# Fitting a minibinder to the helical face of a DUF5658 protein

The surface this binder covers is a mostly helical face of a bacterial DUF5658 domain-containing protein. Methionine, isoleucine, leucine and alanine make up its middle, with charged side chains around the rim. The binder has 94 residues and three helices. Every structure here, and every gain, loss or neutral effect, is a computational estimate rather than a measurement.

Target sequence: MAGGGQENAEKTFESVTKDADVARKAKLHLALQIADAMTTMIILSKGGRELNPLLRLSPNNPEASVVIPKALGLMMGKRELDKMPIEDKEEAKKVLNMLNIFYLGLLANNVYQLMK

Starting binder: MSLDEKLFEEVKEEVKGAREKLRKYLKKNKDDLNKEELKAILILLYMLEFMELMIEFYALLFFDGDVEKIAEYSSKIQRFLGKFLEFLDKIQEE

All mutations are in the binder. Each mutant is made from, and compared with, the best design so far, which I'll call the template.

## Around the hydrophobic patch

Variant I77->Y, modelled against the target, shows a loss in affinity. I77 sits in the binder's third helix and only grazes target M41. The tyrosine mutant has no reliable predicted pose, so its contacts are unknown. Possibly the long, rigid ring needs more room than this spot offers. The starting design remains the template.

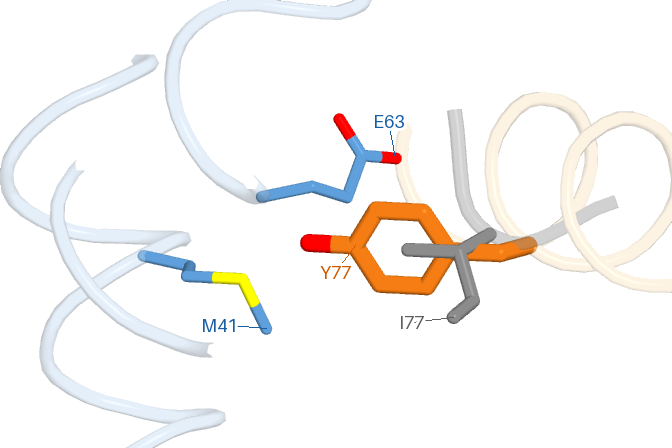
I77->Y near target M41 and E63, with the old side chain gray, the new one orange and target residues blue. Each close-up shows one of several predicted models, with close polar atoms joined by dashes; the text follows the consensus of the predictions, so the two can differ.

According to the structural model, F62->V decreases binding. The phenylalanine, in the second helix, lies against target A71, L74 and M75, a nonpolar patch well suited to a broad ring. The mutant cannot be placed with confidence, but valine is probably too short to cover the same ground. F62 stays.

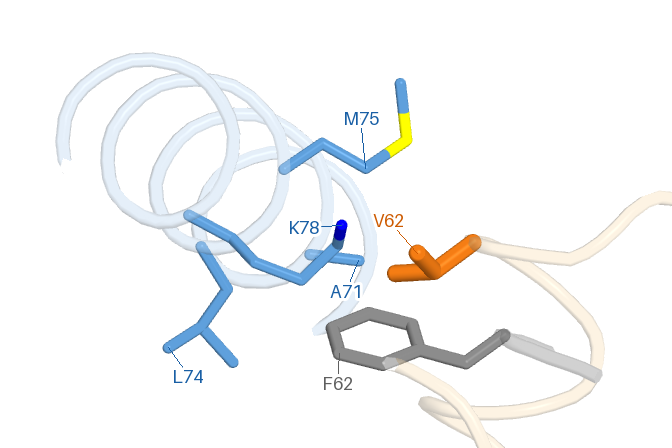
F62->V with target A71, L74, M75 and K78.

The sequence containing L7->M is predicted to bind much more tightly. In the first helix, leucine rests on target K27 and L30, and methionine keeps those contacts while reaching A26 too. Its longer, unbranched chain plausibly follows the target helix more closely. Elsewhere, binder Q92 gains a hydrogen bond to the backbone of target K116, and binder E14 stops packing against target K27. The L7->M mutant becomes the template.

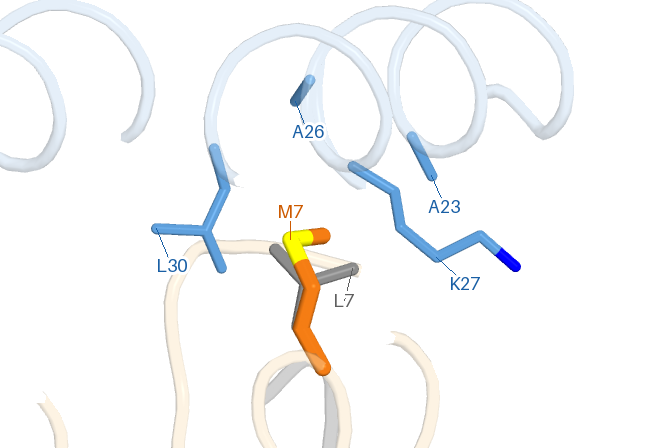
L7->M with target A23, A26, K27 and L30.

The M51->S substitution is expected to reduce affinity sharply. M51 projects from the second helix onto target A31, I34 and A35. Alanines leave low ground on a helix surface, which a long side chain can fill. No dependable pose emerges for the mutant, but a small, polar serine would presumably leave that space empty. M51 is kept.

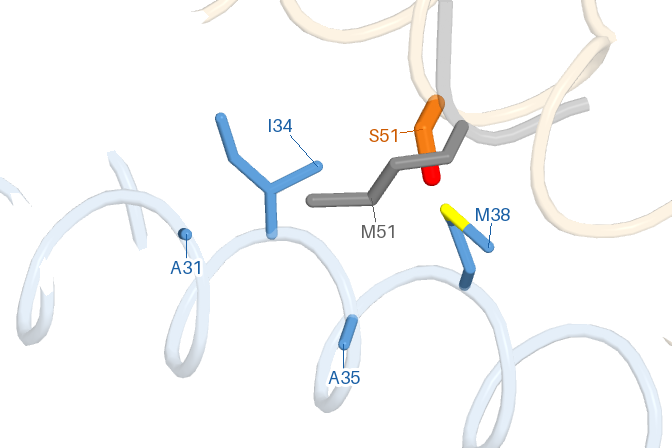
M51->S with target A31, I34, A35 and M38.

## Along the third helix

Our model suggests that D89->E hinders recognition of the target. Neither aspartate nor glutamate makes a lasting target contact here, and the charge is unchanged. The nearby hydrogen bond from binder Q92 to the target K116 backbone disappears, though the contacts don't explain why an extra methylene would cause that. The template keeps D89.

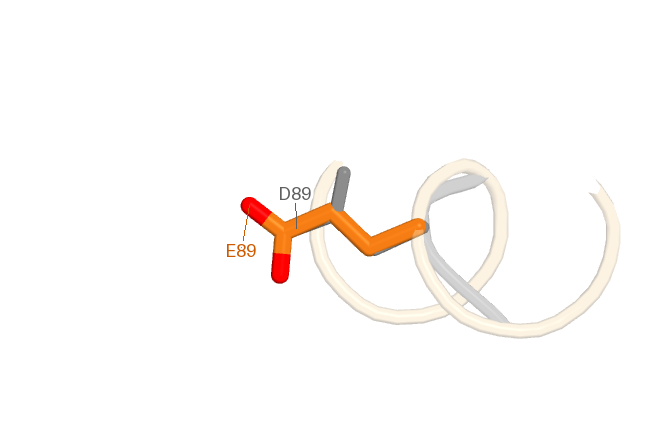
D89->E, with no target residue close enough to draw.

Note on G82->K: predicted binding stays about where it was. Neither residue touches the target consistently, which probably explains why a long, charged side chain is tolerated. Some packing shifts elsewhere: binder M54 picks up target I34 and V67, binder S74 meets target E63, and binder L61 leaves target I68. With no net benefit, the mutation is not carried forward.

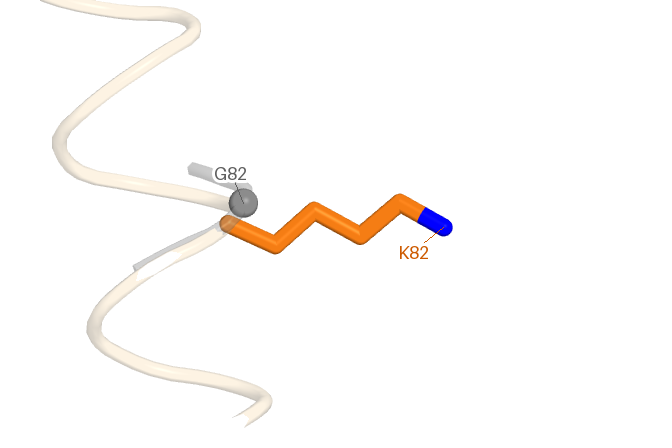
G82->K, with no target residue near enough to be shown.

## Where the second and third helices meet the target

Variant M54->L gives a large computed loss in affinity. From the middle of the second helix, methionine contacts target A37, M38 and M41. Leucine holds on to M38 and M41 but trades A37 for I34. Binder M47 also loses target L114, and binder L61 loses target I68.

Both side chains are hydrophobic and similar in volume, so shape is the likely issue: a branched leucine may not settle where a flexible methionine does. This is the reverse of the swap at position 7, and the predictions prefer methionine in both places. M54 stays.

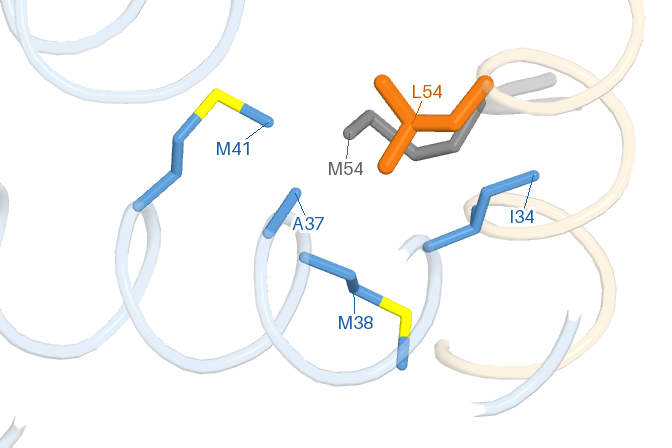
M54->L with target I34, A37, M38 and M41.

In the structural model, F62->I weakens binding. In the current template the ring covers target L74 and M75, whereas isoleucine reaches only M75, and the neighboring contact between binder L61 and target I68 is lost. Taken with the valine result, this suggests that short, beta-branched side chains lack the reach for this patch, however nonpolar they are. F62 is retained.

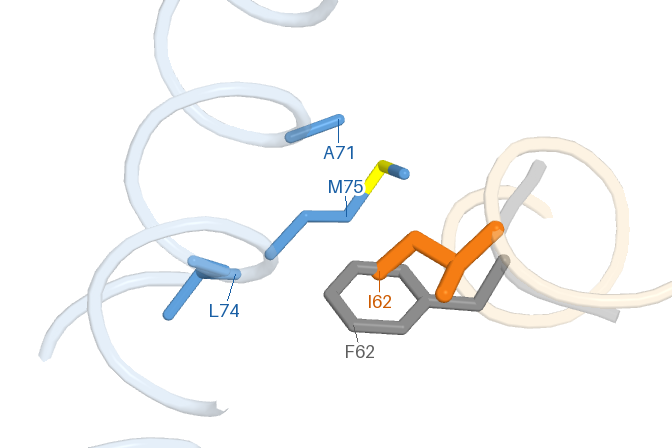
F62->I with target A71, L74 and M75.

The sequence containing L85->F binds far more loosely in the prediction. L85, in the third helix, leans on target S45 and K46, where a leucine can pack against the hydrocarbon stem of the lysine. The mutant's position on the target is uncertain. My guess is that the ring is too bulky to let the helices sit as close. The template keeps leucine.

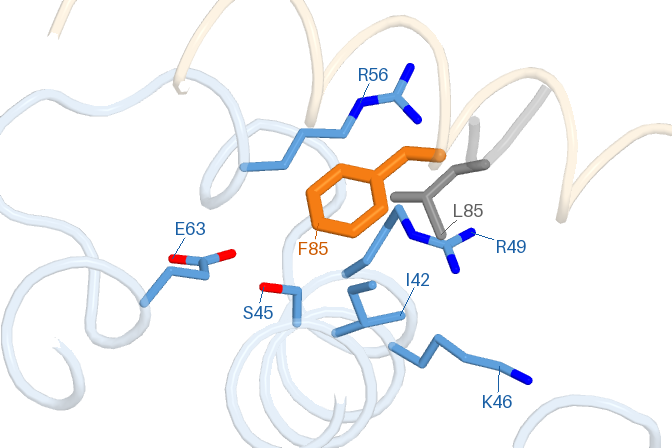
L85->F with target I42, S45, K46, R49, R56 and E63.

The Y58->L substitution greatly reduces modelled affinity. This second-helix tyrosine bridges two target helices, touching I34 and A37 on one and V67 and A71 on the other, and it hydrogen bonds to the V67 backbone. Leucine is shorter and has no hydroxyl. The mutant yields no trustworthy pose, and the comparison can't separate the value of the ring from that of the hydrogen bond. Y58 stays.

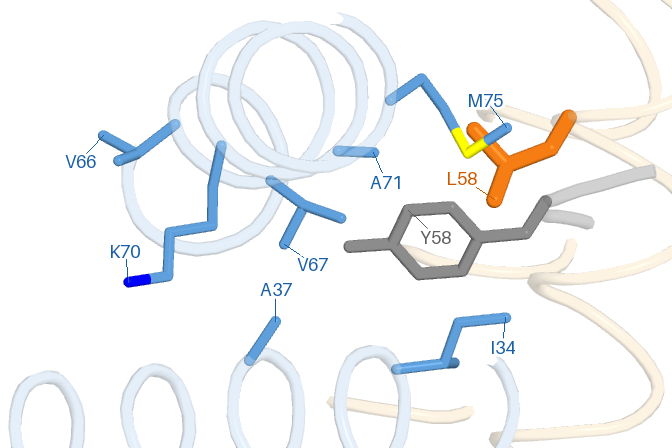
Y58->L with target I34, A37, V66, V67, K70, A71 and M75.

The model suggests that L81->Q severely hinders recognition. L81 lies a turn before L85 and rests against target I42 and S45. Glutamine is roughly as large, but burying its amide beside an isoleucine would mean giving up hydrogen bonds to water. That remains an inference, since the mutant doesn't dock convincingly. L81 is kept.

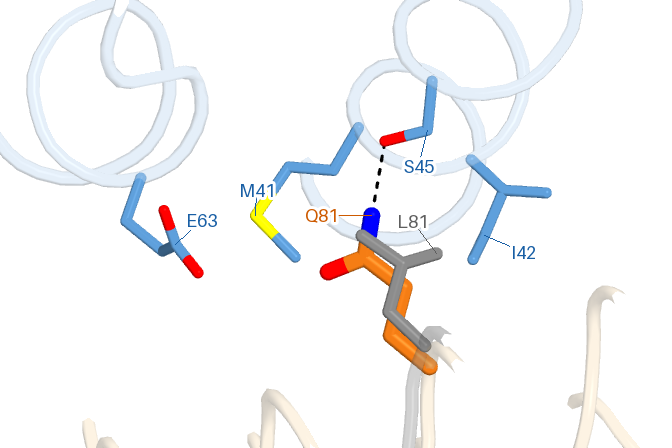
L81->Q with target M41, I42, S45 and E63.

## The binder's N-terminal region

Note on V11->Y: predicted binding goes down steeply. V11, a turn along from M7, tucks against target K27 and A31. The tyrosine mutant has no well-defined placement. A compact valine suits a close approach between helices, and a large ring may well push them apart. The template keeps V11.

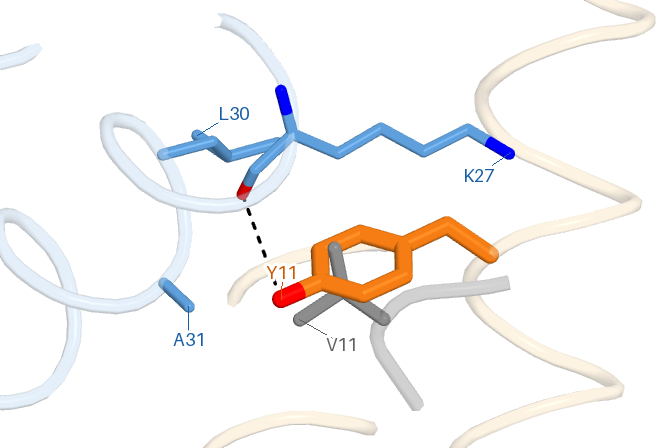
V11->Y with target K27, L30 and A31.

Variant S2->Q shows essentially no change in computed affinity. Serine, in the N-terminal loop, touches target T17, while glutamine only brushes it. Next door, binder M1 gains packing on target A26 and H29 and a backbone hydrogen bond to target D82. The loop seems able to rearrange at little cost or benefit, so extra contacts need not mean a better design. S2 remains.

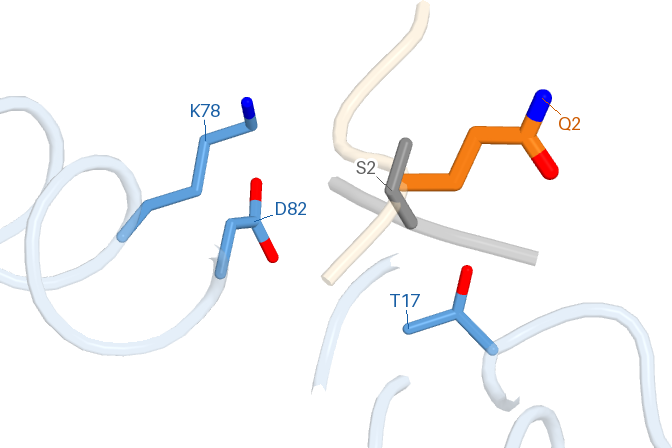
S2->Q with target T17, K78 and D82.

## The contact face of the second helix

According to the structural model, F57->Y increases binding. Phenylalanine packs against target V67. Tyrosine preserves that contact, adds packing on target E63 and forms a hydrogen bond to it. The position lies where nonpolar surface meets the charged rim, so the gain probably comes from giving the glutamate a partner while keeping the ring. The template now carries L7->M + F57->Y.

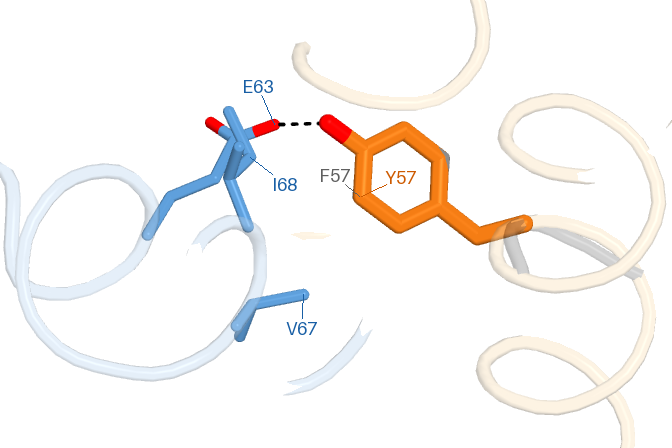
F57->Y with target E63, V67 and I68.

The sequence containing I55->L is expected to bind much more loosely. I55 sits against target I34, and leucine has the same atoms with the branch moved one carbon outward. There is no credible pose for the mutant, and the original contact hardly explains so large an effect. A snug fit against I34, or within the binder's own helix bundle, may depend on isoleucine's shape. I55 stays.

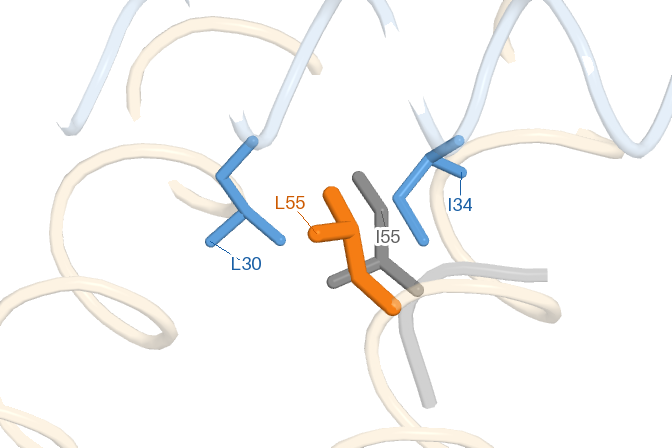
I55->L with target L30 and I34.

The F50->G substitution cuts predicted affinity heavily. The ring spans target M38, M41 and I42, whereas glycine barely meets M38. Binder Y58 also loses target A37, though binder M47 gains target V111. Removing the side chain likely leaves a hole over the hydrophobic center, and glycine tends to destabilize helices as well. F50 is retained.

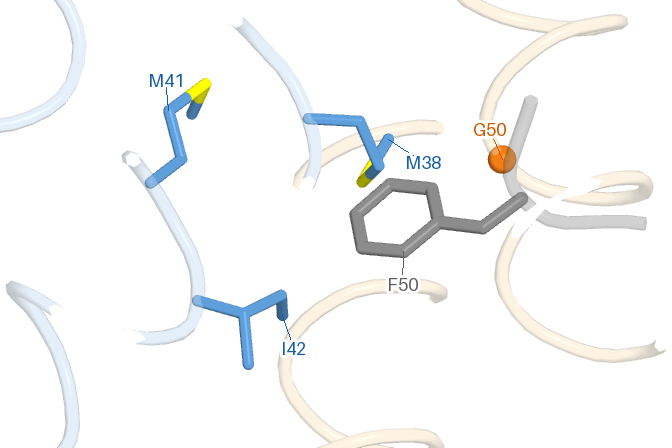
F50->G with target M38, M41 and I42.

Our model suggests that Y58->L, now tried on the template containing Y57, strongly hinders recognition. Y58 still contacts target I34, A37, V67 and A71 and hydrogen bonds to the V67 backbone, and the leucine mutant again lacks a reliable pose. The neighboring tyrosine apparently cannot make up for it, so Y58 is kept.

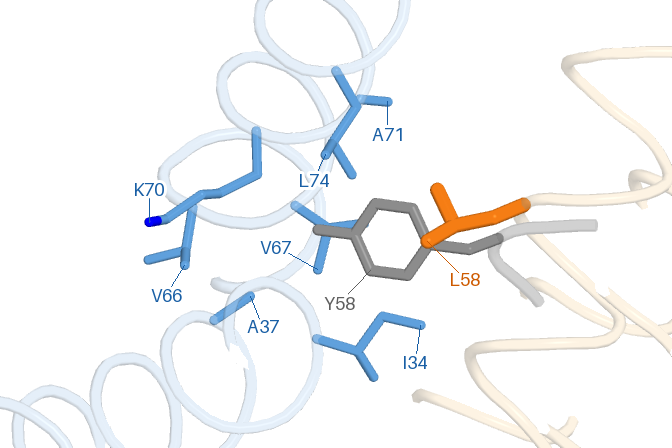
Y58->L with target I34, A37, V66, V67, K70, A71 and L74.

## The interface as a whole

The best design is L7->M + F57->Y. It is predicted to bind far better than the starting binder, and its interface is modelled with confidence.

Final binder: MSLDEKMFEEVKEEVKGAREKLRKYLKKNKDDLNKEELKAILILLYMLEFMELMIEYYALLFFDGDVEKIAEYSSKIQRFLGKFLEFLDKIQEE

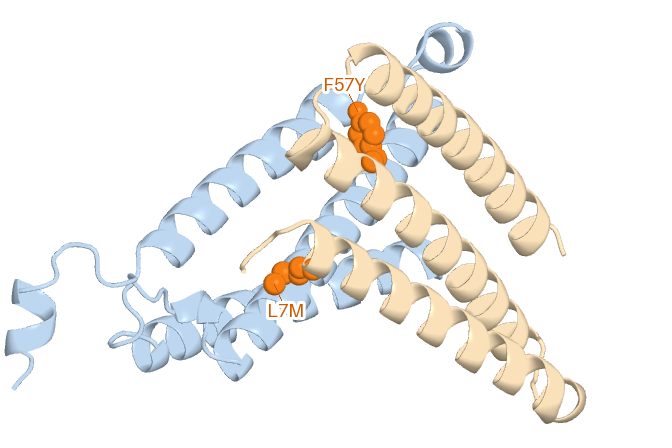
The final complex, with the target pale blue, the binder pale orange and the side chains that differ from the start as orange spheres.

The predictions favor close-fitting nonpolar side chains over the target's central helix, from A31 to K46. On the binder's second helix, that means a ring at 50, flexible methionines at 51 and 54, and isoleucine at 55. Y58 links this patch to target V67 and A71, and F62 extends the coverage to target L74 and M75. On the third helix, leucines at 81 and 85 suit the stretch from target I42 to K46.

Toward the edges, the model prefers methionine at binder position 7 for target A26, K27 and L30, a compact valine at 11, and tyrosine at 57 to pair with target E63. Binder E10 and E14 form salt bridges with target K27, although neither was mutated. Positions 2 and 82 tolerate the substitutions tried, without benefit.

What the predictions disfavor is shrinking the side chains at 50, 51, 58 or 62, putting a polar amide at 81, or adding aromatic bulk at 11, 77 or 85. Even conservative swaps deserve caution, since leucine at 54 or 55 and glutamate at 89 all lower the computed affinity.